Designing a minibinder against a HicB-like antitoxin

The target is a HicB-like antitoxin domain-containing protein from Candidatus Zambryskibacteria.

Target sequence: MAYFGILEFMKARMKINVPVSYFKEDKSFVAYTPALDLSSAGKTLKEAEKNIAEAVSIFMEEILIHGTVDEVLSSLGWKKISKTSQWMPPIFVSHGMLPVTV

Starting binder: NPLSEERIREILSRVVDRAADGDFAALDRLGRELAADPVAKAQIGALLSTAEQREAFNRFVVGEARALGASPEEIREMLRWLDRFYELLSN

Predicted starting complex, target first:
Amino acid sequence: MAYFGILEFMKARMKINVPVSYFKEDKSFVAYTPALDLSSAGKTLKEAEKNIAEAVSIFMEEILIHGTVDEVLSSLGWKKISKTSQWMPPIFVSHGMLPVTV
Amino acid sequence: NPLSEERIREILSRVVDRAADGDFAALDRLGRELAADPVAKAQIGALLSTAEQREAFNRFVVGEARALGASPEEIREMLRWLDRFYELLSN
């Protein structure tokens, strides 16, 4: 029997999507989402993808159960879409290479 | 027979949507449907059995109602209905 909880229902209803960047560091892969300032790692890219998805899910559950969704997402630059319960993360535009002289 | 996750999600969505709309006639009909189906009532009740779960659900529904422009009085009425709903689920 699959486990279905009230938090899972609420998470699904919010339909959250976040940008994720993936990096290779030595023997591991790191996943990072600037929308929530969250990172995770894995020995493979697939493992890092799975781990960041789990971290985001746990993050959302915590703010739902504590009733801090509006405060936390607003502080991270998210905008609530007018007349809905939906949230838009900060717009991710591009990556670039910046030469730095040190 | 136990309800599928999809059917449970549909019932919970009806509660959220109709509470956010302030459609208490539809909510009362849903309450009567659940009262007539003890298995479904027990399954939904298990999802909202703790004070923590009910408080989280209240805040979620209030958030949706406010997004639709609900007044403080409409929100108080919605919360009163939710209290009766939890009483129904507990019996």
């Amino acid at each position: 029997m699959a486990y279905f909880g009230i938090l899972e229902f609420m998470k699904a209803r919010m339909k959250i999507n976040v940008p994720v960047s993936y990096f290779k560091e030595d023997k591991s892969f790191v996943a990072y989402t600037p929308a929530l300032d969250l990172s995770s790692a894995g020995k493979t890219l697939k493992e890092a993808e799975k781990n960041i998805a789990e971290a985001v899910s746990i993050f959302m559950e915590e703010i739902l159960i504590h009733g801090t969704v509006d405060e936390v997402l607003s502080s991270l630059g998210w905008k609530k879409i007018s007349k809905t319960s939906q949230w838009m993360p900060p717009i991710f535009v591009s990556h670039g290479m910046l030469p730095v002289t040190v | 027979n136990p309800l599928s996750e999809e059917r449970i999600r549909e019932i919970l969505s009806r509660v959220v949507d109709r509470a956010a709309d302030g459609d208490f006639a539809a909510l009362d009909r849903l309450g009567r449907e659940l009262a007539a189906d003890p298995v479904a009532k027990a399954q939904i009740g298990a999802l909202l059995s703790t004070a923590e779960q009910r408080e989280a659900f209240n805040r979620f529904v209030v958030g949706e109602a406010r997004a639709l422009g609900a007044s403080p009085e409409e929100i108080r009425e919605m919360l009163r209905w939710l209290d009766r709903f939890y009483e129904l689920l507990s019996n």

Every structure and outcome here is a computed prediction, and none has been tested in the laboratory.

Round 1. The mutations are L12->F/R59->L. Binder L12, on helix 1, rests against target I6 and F9, while R59, on helix 4, hydrogen-bonds to the backbone of target I65 and lies against G67. Predicted binding is about the same, so the starting design stays. F12 has the same partners as the leucine, L59 keeps G67 but gives up the hydrogen bond, and binder L47 loses target G5. Position 12 seems to accept a larger hydrophobic side chain, and the bond from R59 looks dispensable.

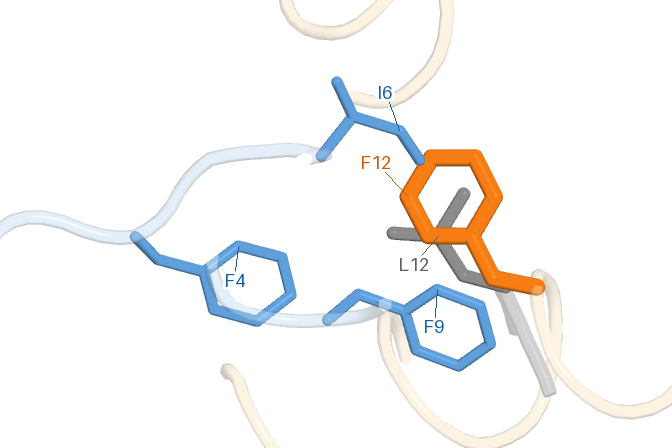
L12->F beside target F4, I6 and F9, with the old side chain in gray, the new one in orange and the target's residues in blue. Throughout, dashed lines are the polar contacts of just the one model drawn; only those that persist from model to model count as bonds in the text.

Round 2. F60->Y/E64->I changes helix 4 of the binder. F60 sits among target M10, R13, M14 and L64, and E64 makes a salt bridge with target R13 and a hydrogen bond to S85. The variant is predicted to bind more weakly and is set aside. Y60 hydrogen-bonds to target R13 and S85 but loses M14, and I64 only leans on S85. New contacts from binder S13 to target R13 and binder A67 to target K80 do not compensate. The hydroxyl may disturb a largely greasy site, or the beta-branched isoleucine may suit the helix poorly.

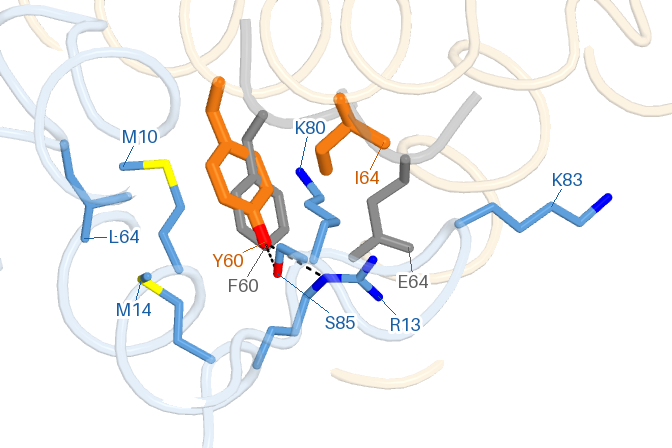
F60->Y/E64->I among target M10, R13, M14, L64 and S85.

Round 3. Next comes V15->I/L68->R. Binder V15, on helix 1, has no lasting contact with the target, and L68, on helix 4, only grazes target K83. Predicted binding is stronger, and this becomes the best design so far. I15 still makes no regular contact, but R68 lies along target K83 and hydrogen-bonds to its backbone, despite coming near the like charge of target R13. Binder S13 also gains a hydrogen bond to target R13, while F60 and E64 pick up target S85 and T84. Arginine's reach to the loop backbone is the likeliest explanation, though I15 could help from within the binder.

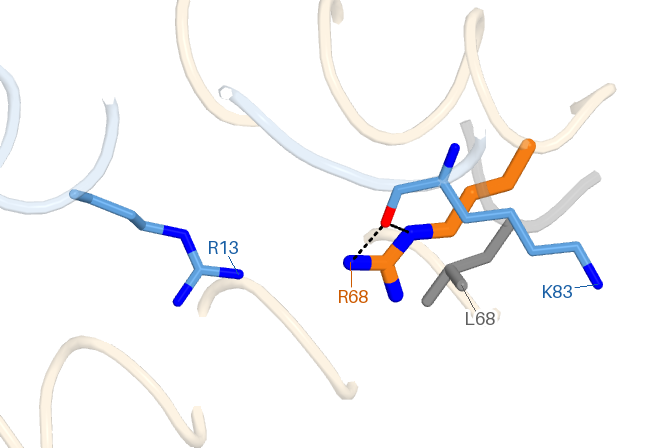
L68->R with target R13 and K83.

Round 4. E5->D/L12->R alters helix 1, where binder E5 touches target F4 and L12 now nestles among F4, I6 and F9. Predicted binding is far weaker, and the pair is dropped. The binder can no longer be placed reliably, so there are no new contacts to read. I suspect R12, since burying a charge among hydrophobic side chains is costly.

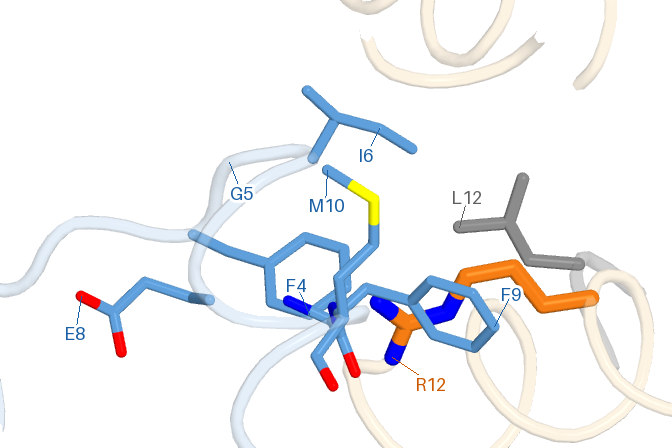
L12->R near target F4, I6 and F9, with the variant superimposed on the earlier design's pose.

Round 5. This round tries R59->Q/E64->N. Binder R59 bonds to the backbone of target I65, and E64 pairs with target R13, contacts T84 and hydrogen-bonds to S85. Predicted binding hardly moves, and the round 3 design remains. Q59 keeps only target G67, while N64 trades the salt bridge for hydrogen bonding to target K80 and S85. Binder R68 loses its backbone bond but also moves away from the repulsion of target R13. These changes may offset one another, and the salt bridge from position 64 appears unnecessary.

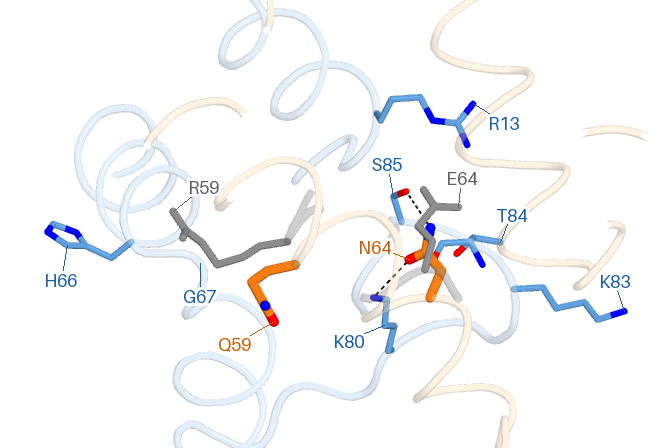
R59->Q/E64->N with target R13, G67, K80, T84 and S85.

Round 6. In E5->D/L48->F, binder E5 starts out against target F4, and L48, in the loop after helix 3, against target I6. The change leaves predicted binding essentially level and is not kept. D5 and F48 both retain their partners, so the loop apparently has room for a phenyl ring. That D5 is tolerated here strengthens the case against R12 in round 4.

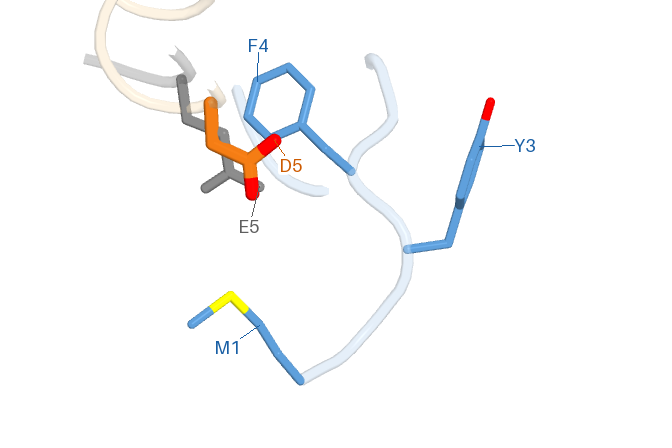
E5->D beside target M1, Y3 and F4.

Round 7. L48->W/E64->H replaces the binder leucine that touches target I6 and the glutamate that engages target R13, T84 and S85. The result is much weaker predicted binding, and the variant is discarded. No dependable pose emerges. Tryptophan may exceed the space that accommodated phenylalanine, or histidine may fit badly between R13 and the target loop, but the two cannot be separated.

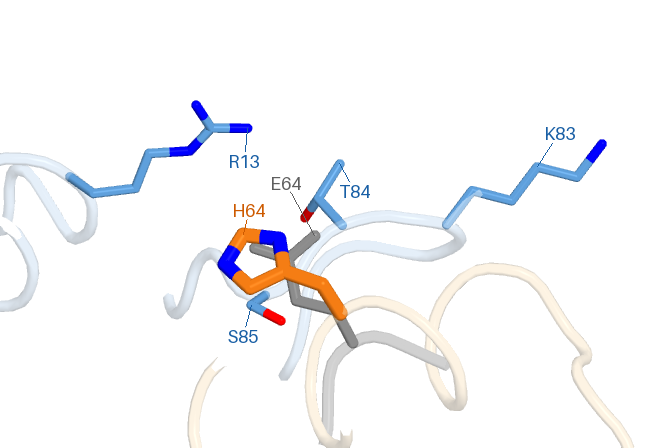
E64->H with target R13, K83, T84 and S85.

Round 8. The pair is S13->A/A67->P. Binder S13 hydrogen-bonds to target R13, and A67, on helix 4, lightly brushes target K80, K83 and T84. There is no real change in predicted binding, so round 3 still stands. A13 only skims target F9 and R13, P67 settles against K83 and T84, and binder A56 gains target I65. Meanwhile binder F60 and E64 lose target S85 and T84, and the backbone of G63 loses its hydrogen bond to target K80. Gains and losses plausibly cancel, and the serine's hydrogen bond seems expendable.

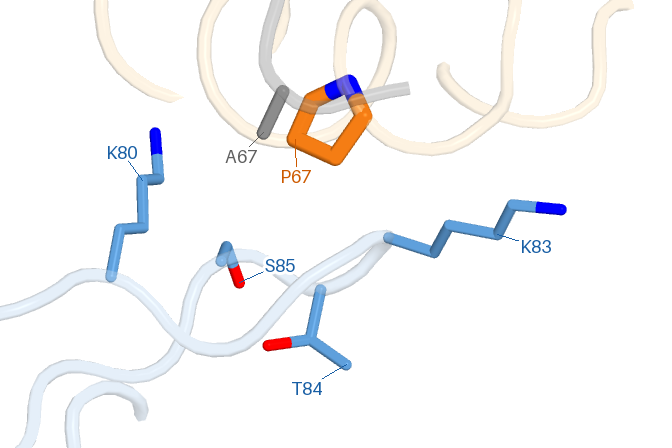
A67->P beside target K80, K83, T84 and S85.

Round 9. D17->T/A56->E changes binder D17, which forms a salt bridge from helix 1 to target R13, and A56, on helix 4, which lies just within reach of target M10, L64 and I65. Predicted binding weakens sharply, and neither mutation survives. The pose is too uncertain to give contacts. Either could be responsible, since threonine removes a charge pair and glutamate pushes a larger, charged group toward a hydrophobic patch.

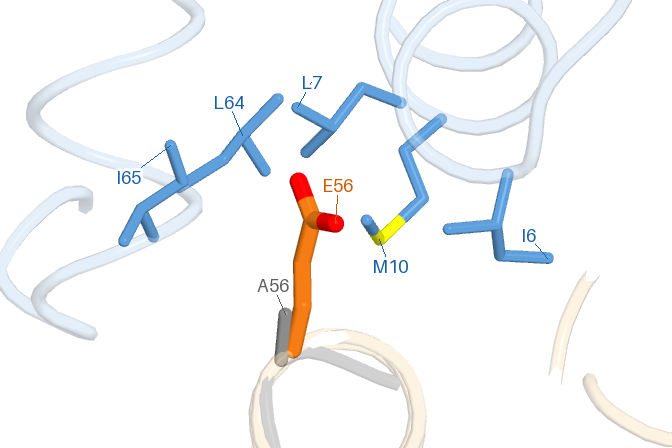
A56->E near target M10, L64 and I65, with the variant superimposed on the earlier design's pose.

Round 10. With E5->K/E64->L, the binder gives up the glutamate lying against target F4 and the one bonded to target R13 and S85. This version is predicted to bind more strongly and takes over as the best design so far. K5 only just reaches F4, and binder L64 simply rests on target T84. Binder V16 and F60 lose target R13 and M14, and the bond from binder G63 to target K80 disappears. The contacts do not explain the gain. Leucine favors a helix more than the isoleucine of round 2, and lysine might improve the binder's own charge balance, but neither is tested alone.

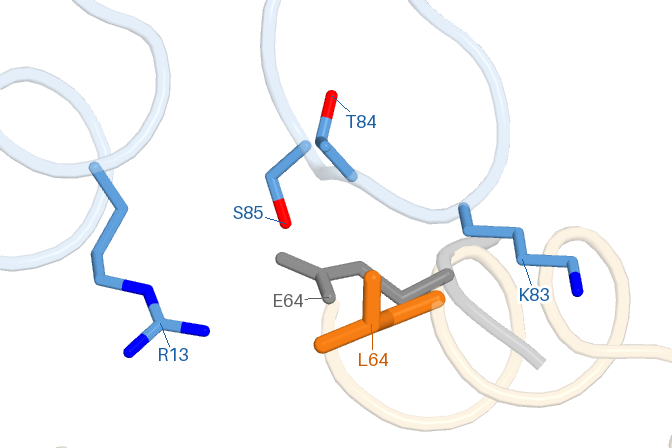
E64->L with target R13, K83, T84 and S85.

Round 11. The mutations are D17->E/A67->G. Binder D17 pairs with target R13, and A67 sits at the fringe of target K80, K83 and T84. Binding is predicted to be far weaker, so the round 10 design stays. E17 preserves the salt bridge, but G67 is left with a faint touch on K80, and binder F60 and L64 lose target S85 and T84. Flexible glycine may loosen this part of helix 4 from the target loop, though the longer acid at 17 could also shift the fit.

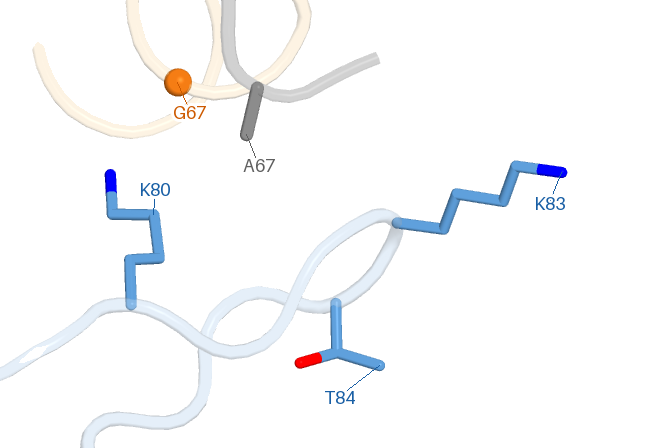
A67->G beside target K80, K83 and T84.

Round 12. E52->Q/F57->V falls on helix 4, where binder E52 currently hydrogen-bonds to target Y3 and F57 presses on target I6. Predicted binding becomes much weaker, and the variant is rejected. The binder adopts a different pose, with Q52 hydrogen-bonded to target E25 and V57 making no consistent contact. Valine is probably too short to cover I6, although the lost charge at 52 may contribute.

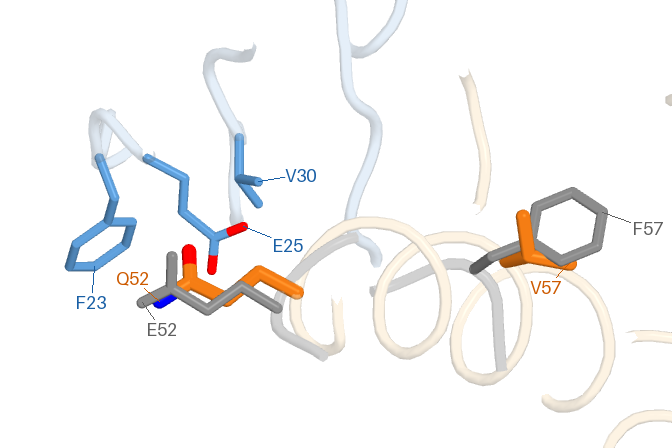
E52->Q/F57->V with target F23, E25 and V30, the earlier binder superimposed on the variant's pose.

Round 13. Here the change is K5->A/F60->R. Binder K5 is marginally in touch with target F4, whereas F60 is surrounded by target M10, R13, L64 and S85. Far weaker predicted binding rules the pair out. No convincing pose is found. R60 is the likelier cause, because it puts a positive charge in a mostly hydrophobic site next to the target's own R13.

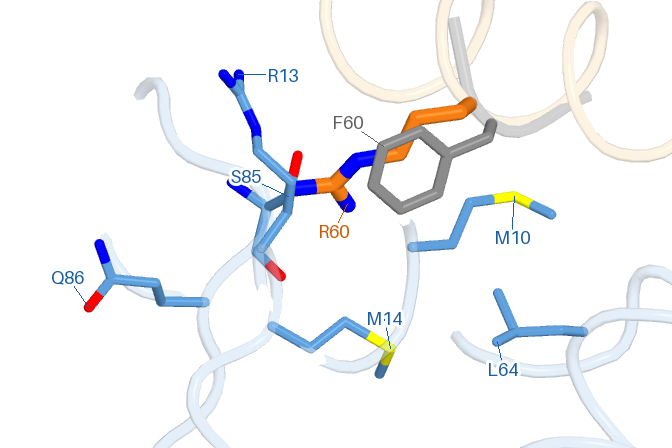
F60->R near target M10, R13, M14, L64 and S85, with the variant superimposed on the earlier design's pose.

Round 14. S13->D/F57->V replaces the binder serine that hydrogen-bonds to target R13 and the phenylalanine that covers target I6. The prediction is for much weaker binding, and round 10 remains the best design so far. The pose shifts, and neither D13 nor V57 keeps hold of the target. Binder Q53 also loses target I6, and R68 its bond to the backbone of target K83. A second loss with V57 suggests that the ring matters, but D13 could share the blame.

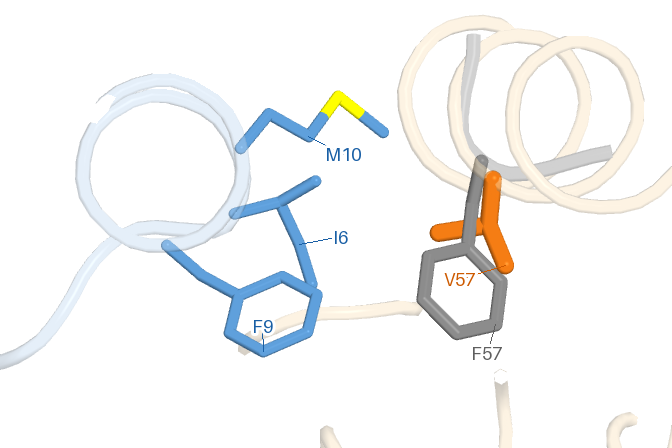
F57->V beside target I6, F9 and M10.

Round 15. The pair is F24->Y/A67->E. Binder F24, on helix 2, has no regular target contact, and A67 only skirts target K80, K83 and T84. Predicted binding is stronger, making this the best design so far. Y24 remains off the interface, while E67 lies against target K80 and K83. An acid should suit these lysines, although no salt bridge is modelled and an indirect effect of Y24 cannot be excluded.

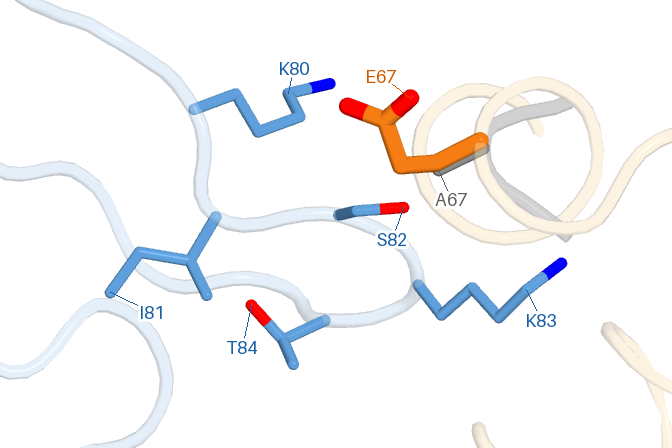
A67->E with target K80, I81, S82, K83 and T84.

Round 16. S13->D/E55->A changes binder S13, the hydrogen-bond partner of target R13, and E55, a helix 4 residue without a stable target contact. The variant is predicted to bind far more weakly and is not kept. Its placement on the target is unreliable. D13 now features in two large losses, so it is the stronger suspect, perhaps because it crowds negative charge near binder D17 or beside target F9. E55 could still matter to the binder's fold.

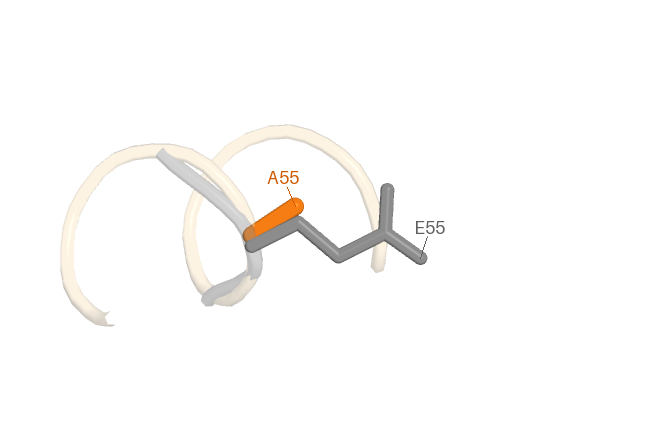
E55->A, with the variant superimposed on the earlier design's pose and no target residue close enough to draw.

The best design overall comes from round 15 and carries E5->K/V15->I/F24->Y/E64->L/A67->E/L68->R. Its predicted binding is far stronger than that of the starting design, and its interface is modelled with confidence.

Final binder: NPLSKERIREILSRIVDRAADGDYAALDRLGRELAADPVAKAQIGALLSTAEQREAFNRFVVGLARERGASPEEIREMLRWLDRFYELLSN

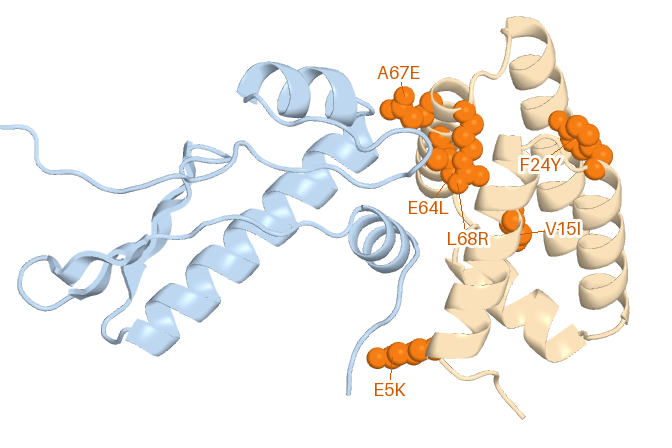
The whole final complex, with the target in pale blue, the binder in pale orange and the side chains that differ from the start as orange spheres.

The predictions favor a binder that covers the target's hydrophobic F4, I6, F9, M10 and L64, though mutations came in pairs and individual preferences are inferred. Binder I8, L12, V16, L47, L48, F57 and F60 supply most of that cover. Leucine or phenylalanine serves at 12 and 48, and phenylalanine looks best kept at 57 and 60. Around target R13, the predictions favor keeping binder D17 and a small neutral residue at 13. Along the target loop from K80 to S85, they favor leucine at binder position 64, glutamate at 67 beside the lysines, and arginine at 68 to reach the backbone. Binder positions 5 and 59 appear more forgiving.

The main thing to avoid is a new charge against the hydrophobic surface, as with arginine at binder position 12 or 60 or glutamate at 56. Valine at 57, aspartate at 13, glycine at 67, tryptophan at 48, histidine at 64 and either replacement of D17 also appear only in designs with much weaker predicted binding.